Designing a nanobody against a DUF1508 domain-containing protein

The starting design is a 123-residue nanobody (VHH), modelled against a helical stretch of a DUF1508 domain-containing protein and the loop and strands beside it.

Target sequence: MAGRFEILRDNNDGYKFRLTAADGTVVAESPTFKHLEGVVAGINAVRENAATGLIVDRSATARKAA

Starting nanobody: QVQLQESGGGLVQAGGSLRLSCTTSGLTSRIILLSWFRQAPGEEREFVGAILTSSGDTDYADSVKGRFTISRDNAKNTFYLQMNSLKTEDTAVYYCAASVDDWSGGNRIPTYWGQGTQVTVSS

The two are predicted to dock like this:
């Protein structure tokens, strides 16, 4: 069983997608797009960046210094 | 690989109706989204509407909502744009497009485009 991108209608009159692993675990969720073309572009952005995206550690900057 | 061909464009008076057709061929069972776009001279290409092939759910740009309707005939590998209450600002070249979940195209969902059909709305 392969993982999948699931397209969902958002209650706020738009569309989003989820990325599920083969076991059904939701591993990522998109923002809401107004139109379906945005969903397809978003899936492509995930596909393009997943294999080559650098791992950047922002955990130290999450410290609340303000 | 999917090929698309638009037809049905032409000259129509404002307030009139026109039906565009888009015939698809090739790996049509792998199509996930069928879309219509339009482009007027000097402008960027504009989304018009789309239909999800799995559910038949339709999505329209605000500028055409209530006037344009997308439908499909799976037996003919054809989908349609019914354009009613046409306005002069609807004048454009209309393109159909198919987004195909084709694993042989690498990690991207390729989109295949027709060559376009001219719609001219006169006042």

Numbering runs sequentially along each chain and follows no antibody scheme. All structures and changes in binding are computational predictions, and none has been checked by experiment.

Binder L33 in CDR1 and L52 and D59 in CDR2 gather around target L36, and D59 also hydrogen-bonds to target H35 and the L36 backbone. Framework residues F37 and F47 rest against target E37, while binder D57 and D62 form salt bridges with target R9 and K34, respectively. In CDR3, I109 lies against target V40, I43 and R47, D101 pairs with target R47, and R108 pairs with target E48.

Each trial modifies the incumbent, meaning the best design so far, and is compared with it. Substituted positions always belong to the binder.

1. What happens with D to Y at position 59, in CDR2? Result: The variant is expected to be a far weaker binder, and the incumbent stays. The aspartate sits against target Y15, H35 and L36, with hydrogen bonds to H35 and the L36 backbone. The tyrosine variant cannot be placed reliably, perhaps because a bulky ring cannot reproduce that close polar fit.

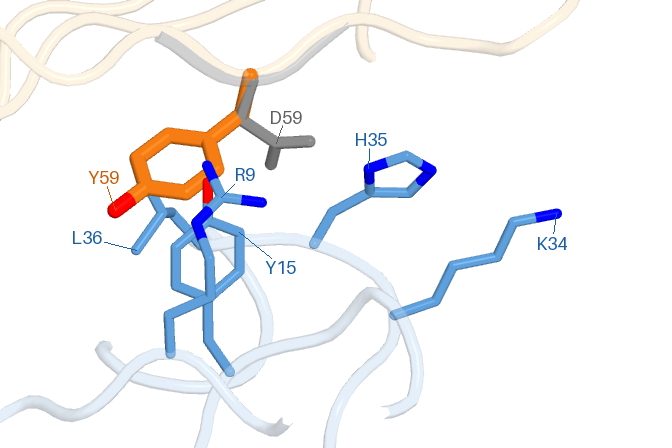
D to Y at position 59 is overlaid on the earlier pose, with the old side chain gray, the new one orange, and target R9, Y15, K34, H35 and L36 blue. The close-ups each come from a single predicted structure, whose polar contacts are dashed; only those that persist from model to model count as bonds in the text.

2. How does N to Q at position 107, in CDR3, fare? Result: It is predicted to be tolerated, with no gain, and is not kept. Asparagine rests against target R47, whereas the longer glutamine only grazes it, suggesting that this packing contributes little.

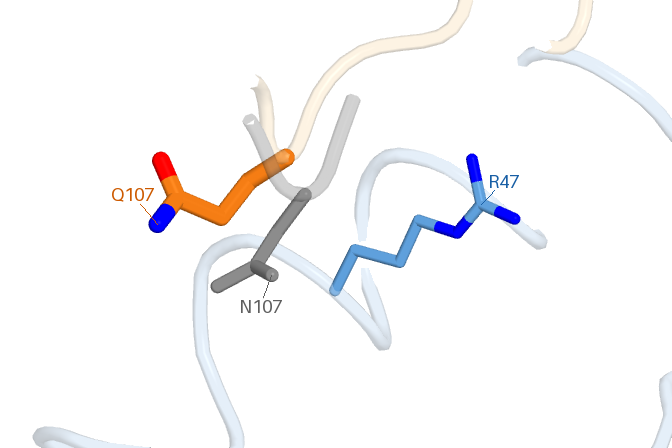
N to Q at position 107 is shown with target R47.

3. What follows from A to L at position 50, in CDR2? Result: The substitution is computed to be highly unfavorable and is dropped. Alanine just reaches target L36, and with leucine no dependable binding arrangement emerges. A light contact need not mean spare room, and the larger side chain probably crowds the interface.

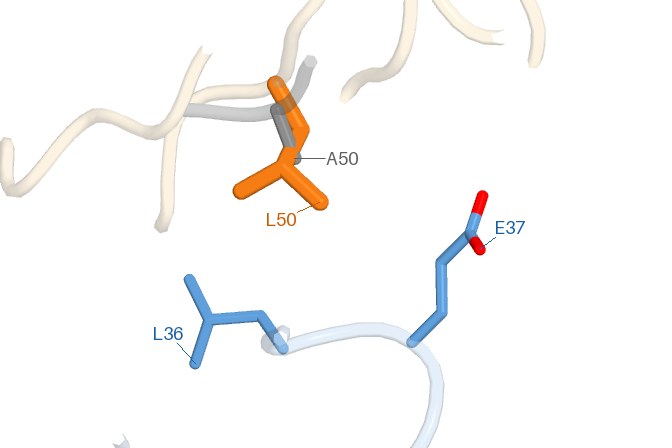
A to L at position 50 is shown with target L36 and E37.

4. What is the effect of D to S at position 101, in CDR3? Result: Binding is expected to be about the same, so the incumbent stands. The salt bridge to target R47 disappears, and serine makes no lasting contact in its place. That charge pair appears dispensable in this design.

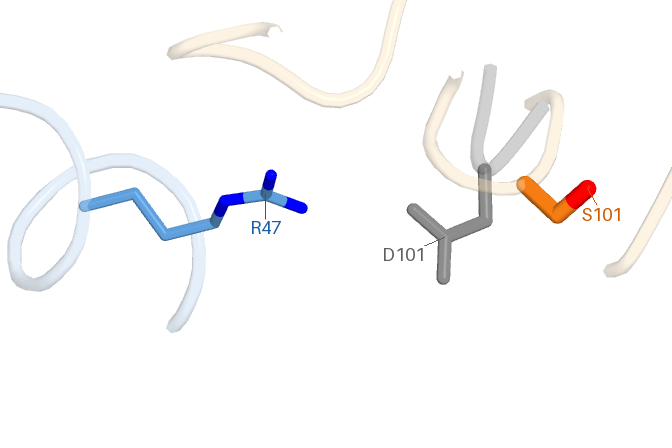
D to S at position 101 appears beside target R47.

5. How does the design respond to L to W at position 33, in CDR1? Result: Tryptophan is predicted to be severely damaging and is rejected. Leucine nestles against target L36, but the variant has no trustworthy placement. Both side chains are hydrophobic, so the likely difficulty is the size and shape of the indole ring.

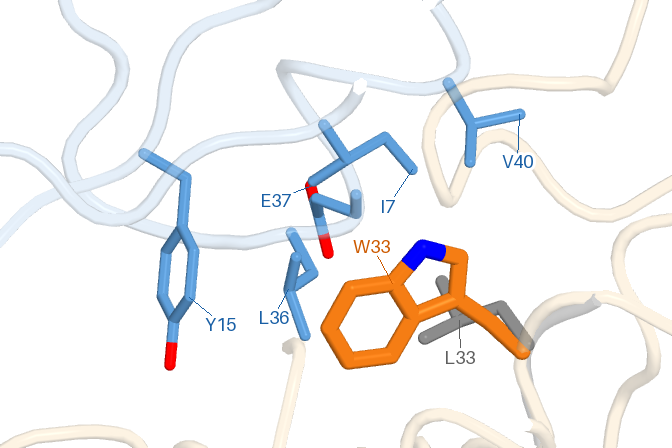
L to W at position 33 is overlaid on the earlier pose, with target I7, Y15, L36, E37 and V40.

6. What does G to R at position 105, in CDR3, do? Result: The variant is expected to be a stronger binder and becomes the incumbent. Neither glycine nor arginine touches the target consistently, so the contacts do not explain the gain.

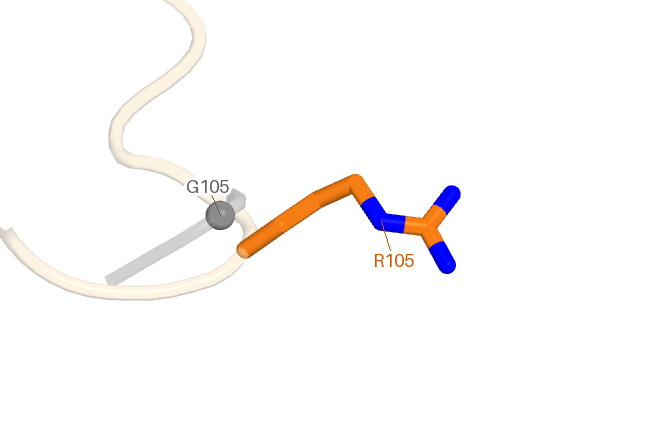
G to R at position 105 is shown, with no target residue near enough to draw.

7. What comes of combining L to V at position 33, D to K at position 59 and I to N at position 109? Result: The combination is computed to be very unfavorable and is discarded. In the incumbent, L33 touches target L36 and V40, D59 hydrogen-bonds to target H35 and L36, and I109 lies along target V40, I43 and N44. The variant cannot be positioned with confidence. Reduced hydrophobic surface and a reversed charge could both matter, but their effects cannot be separated here.

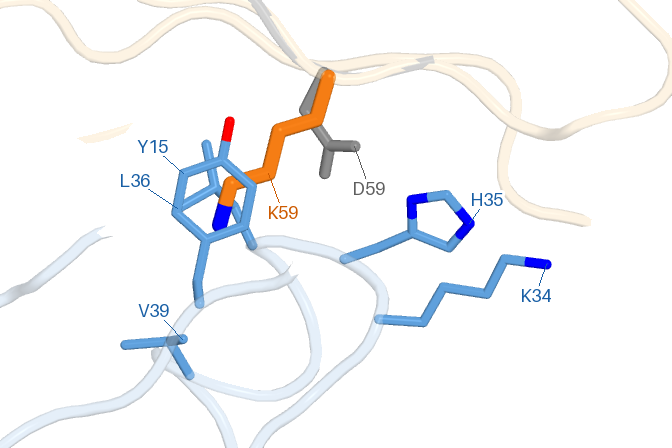
D to K at position 59 is overlaid on the earlier pose, with target Y15, K34, H35, L36 and V39.

8. How does D to R at position 101 fare? Result: A weaker binder is expected, and aspartate stays. Arginine loses the salt bridge to target R47 and finds no stable partner. Since serine loses the same bridge without a predicted cost, the penalty may come from bringing a long, positive side chain near the target's arginine.

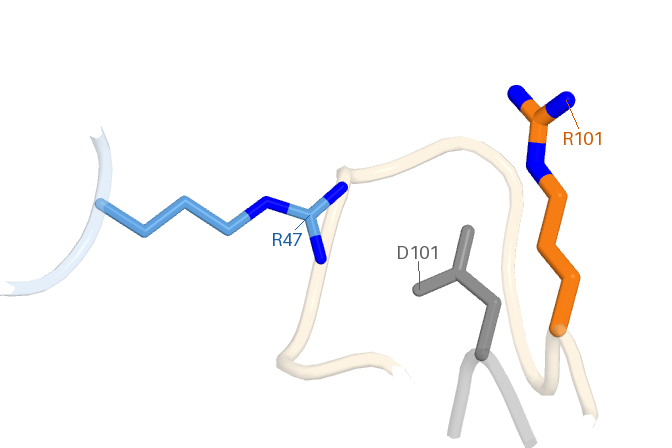
D to R at position 101 is shown with target R47.

9. What happens with I to M at position 109, in CDR3? Result: Methionine is predicted to be tolerated but does not displace the incumbent. It preserves the packing against target V40 and I43 and the backbone hydrogen bond to target N44. Packing against N44 is lost, while binder S99 now meets target V40. Another hydrophobic side chain of similar size seems able to cover this part of the helix.

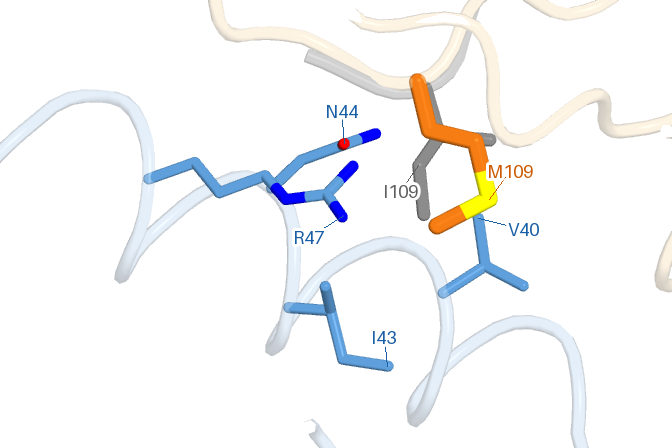
I to M at position 109 appears with target V40, I43, N44 and R47.

10. What is the effect of R to A at position 108, in CDR3? Result: The substitution is computed to be roughly neutral and is not carried forward. Arginine forms a salt bridge with target E48, whereas alanine merely brushes target N44 and E48, and binder I32 gains contact with target V40. The bridge may be worth little, or the new packing may offset its loss.

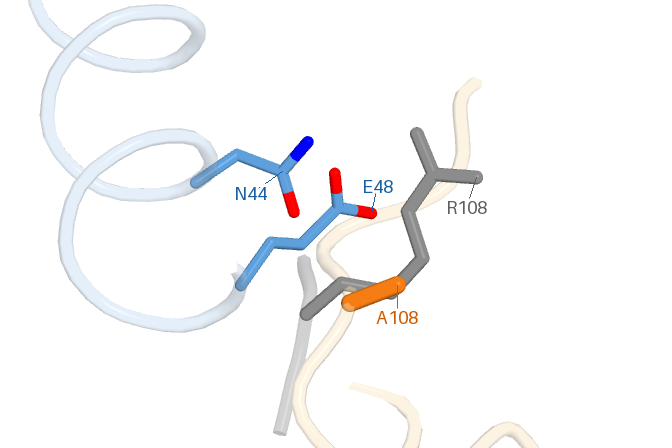
R to A at position 108 is shown with target N44 and E48.

11. What does D to S at position 59 do? Result: It is predicted to be damaging, and the incumbent remains. Serine still touches target Y15 and L36 and hydrogen-bonds to target H35, but it loses the packing against H35 and the bond to the L36 backbone. New contacts from binder L33 to target E37 and binder R108 to target E48 apparently do not compensate. A carboxylate can probably span partners that a short hydroxyl side chain cannot.

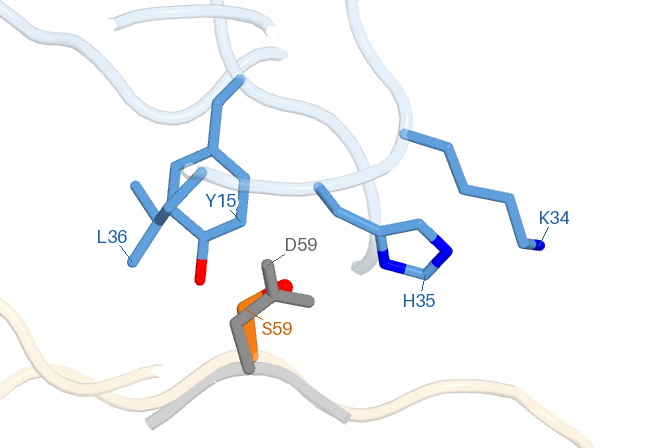
D to S at position 59 is shown with target Y15, K34, H35 and L36.

12. What follows from L to E at position 33? Result: This variant is expected to be a much weaker binder and is set aside. Leucine contacts target L36 and V40, while glutamate yields no reliable model of the complex. Burying a charge against those nonpolar residues would probably cost hydration and offer little in return.

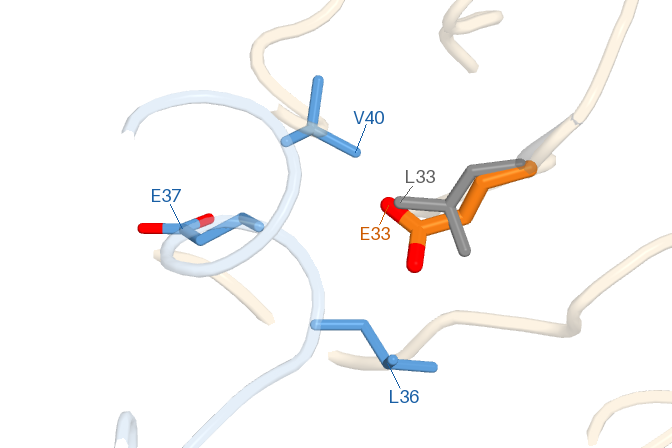
L to E at position 33 is overlaid on the earlier pose, with target L36, E37 and V40.

13. How does L to W at position 33 fare now that the binder carries R105? Result: It is again computed to be highly unfavorable, and leucine stays. In place of leucine's fit against target L36 and V40, there is no credible docking. The CDR3 substitution seems to do nothing to accommodate a large ring here.

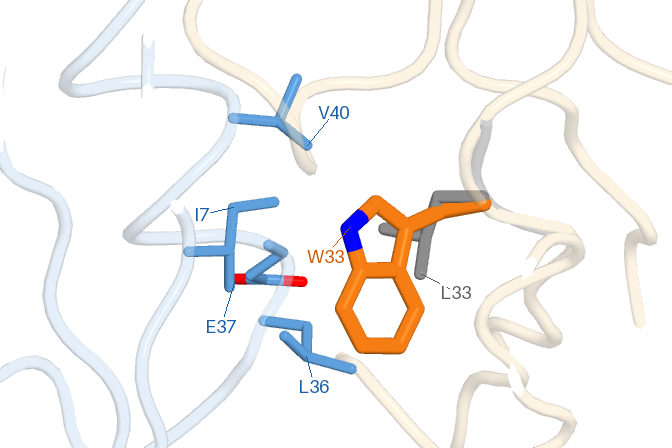
L to W at position 33 is overlaid on the earlier pose, with target I7, L36, E37 and V40.

14. What happens with R to Q at position 108? Result: Predicted binding is essentially unchanged, and the incumbent is retained. A hydrogen bond to target E48 replaces the salt bridge. Together with the alanine trial, this suggests that the position does not need a positive charge.

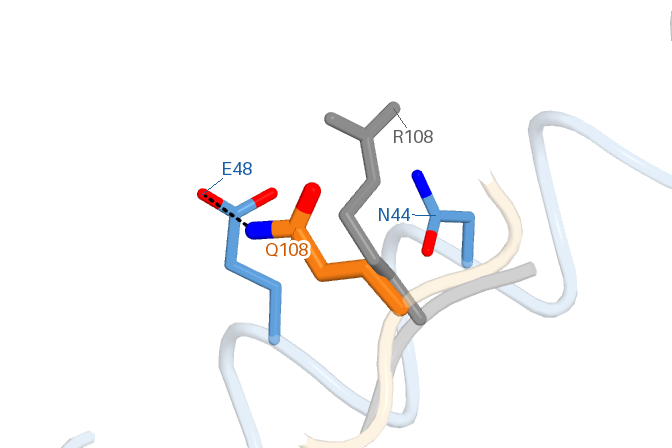
R to Q at position 108 appears beside target N44 and E48.

15. What comes of combining L to V at position 33, R to H at position 108 and I to D at position 109? Result: The set is predicted to be damaging and is not adopted. Valine still meets target L36 and V40, but histidine only skims target N44 and E48, without the salt bridge. Aspartate gives up isoleucine's contacts with target V40, I43 and N44. Meanwhile, binder S99 reaches target V40, and binder W103 settles against target I43 and R47. A charge facing the hydrophobic patch is a plausible cause, though no trial isolates it.

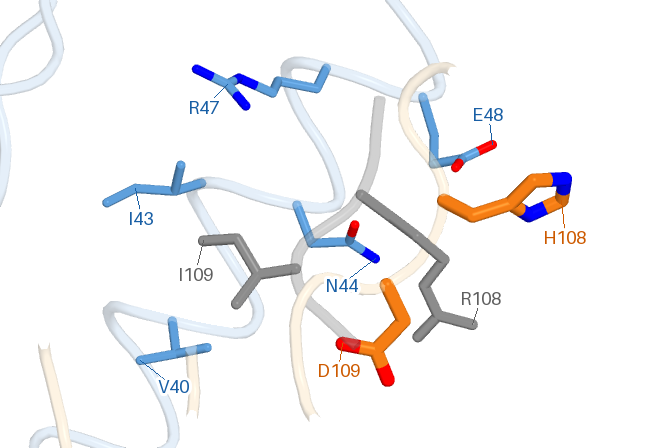
I to D at position 109 and R to H at position 108 are shown with target V40, I43, N44, R47 and E48.

16. What is the effect of D to T at position 57, in CDR2? Result: Threonine is computed to be favorable and joins R105 in the new incumbent. The salt bridge with target R9 gives way to glancing contacts with target R9, Y15 and L36. These do not account for the gain, although a neutral side chain may be cheaper to shield from water.

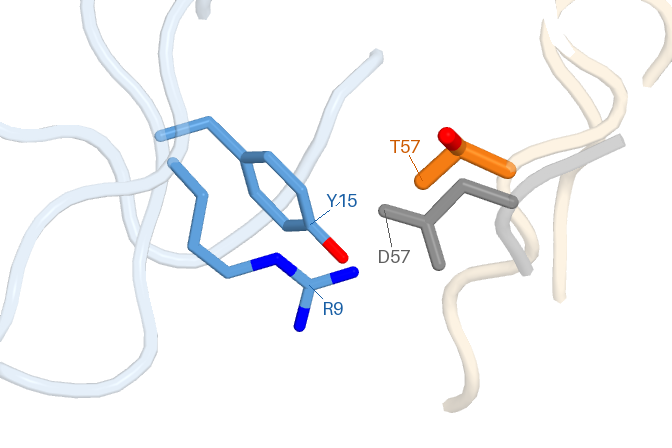
D to T at position 57 is shown with target R9 and Y15.

17. How does the design respond to T to I at position 28, W to R at position 103 and P to L at position 110? Result: Together they are predicted to be advantageous, and all three are carried forward. Positions 28 in CDR1 and 110 in CDR3 have no persistent target contact before or after. Binder W103 has none either, but R103 lies against target R47, bringing like charges close. Arginines can stack despite their repulsion, yet the contacts offer no clear explanation, and no single substitution can take the credit.

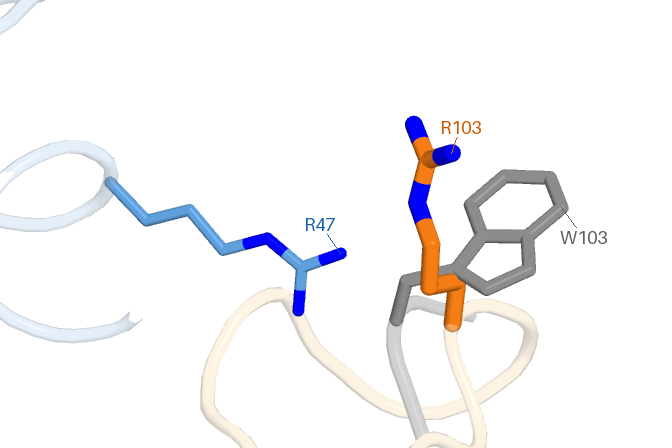
W to R at position 103 is shown with target R47.

18. What does D to E at position 101 do? Result: The variant is expected to be a weaker binder, so aspartate is retained. Glutamate keeps the salt bridge to target R47, binder I32 gains contact with target V40, and the charge of binder R103 is no longer close to R47. None of this obviously explains the loss, though the extra methylene may shift the loop.

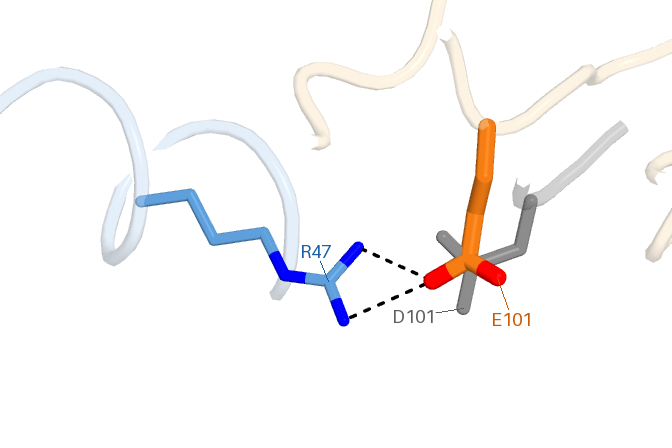
D to E at position 101 appears beside target R47.

19. What follows from D to A at position 59, D to Q at position 101 and I to M at position 109? Result: The combination is computed to be strongly unfavorable, and the incumbent holds. The original residues engage target Y15, H35 and L36 at one end of the site and V40, I43, N44 and R47 at the other, while the variant has no reliable placement. Earlier single substitutions make the loss of D59 the leading suspect, but the others may contribute.

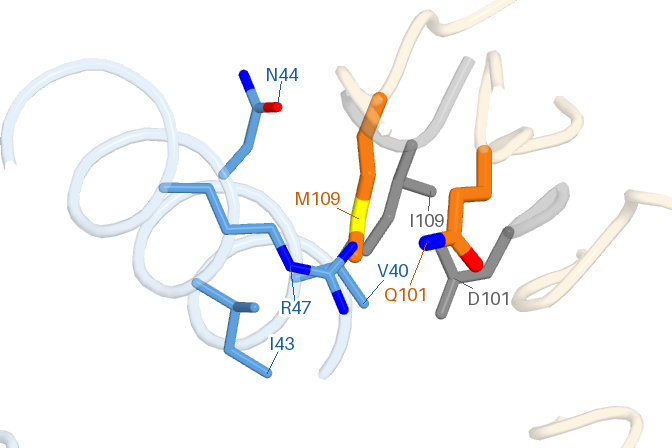
I to M at position 109 and D to Q at position 101 are shown with target V40, I43, N44 and R47.

The best design overall comes from trial 17: QVQLQESGGGLVQAGGSLRLSCTTSGLISRIILLSWFRQAPGEEREFVGAILTSSGTTDYADSVKGRFTISRDNAKNTFYLQMNSLKTEDTAVYYCAASVDDRSRGNRILTYWGQGTQVTVSS

It carries I28, T57, R103, R105 and L110 and is expected to be a far stronger binder than the starting design. Its interface is modelled with moderate confidence.

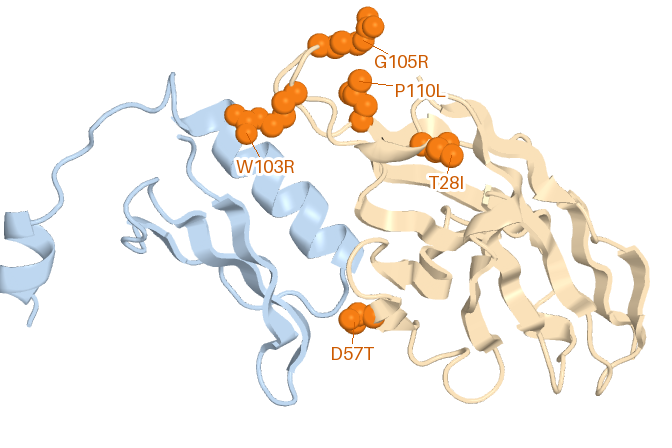
The final complex is shown with the target pale blue, the binder pale orange, and side chains that differ from the start as orange spheres.

Against this target, the predictions favor preserving a core of binder positions 33, 59 and 109. Position 33 suits a medium aliphatic side chain such as leucine against target L36 and V40. Position 59 does best with aspartate, which bonds to target H35 and the L36 backbone. Position 109 suits isoleucine or methionine over target V40 and I43, with a backbone hydrogen bond to target N44.

The salt bridges tested seem less important. Position 108 accepts alanine or glutamine, position 101 accepts serine, and position 57 prefers threonine to aspartate. The predictions also favor R105 and, as a group, I28, R103 and L110, for reasons the contacts leave open. They argue against added bulk at 33 or 50, glutamate at 33, replacing D59, arginine or glutamate at 101 and, less certainly, polar side chains at 109.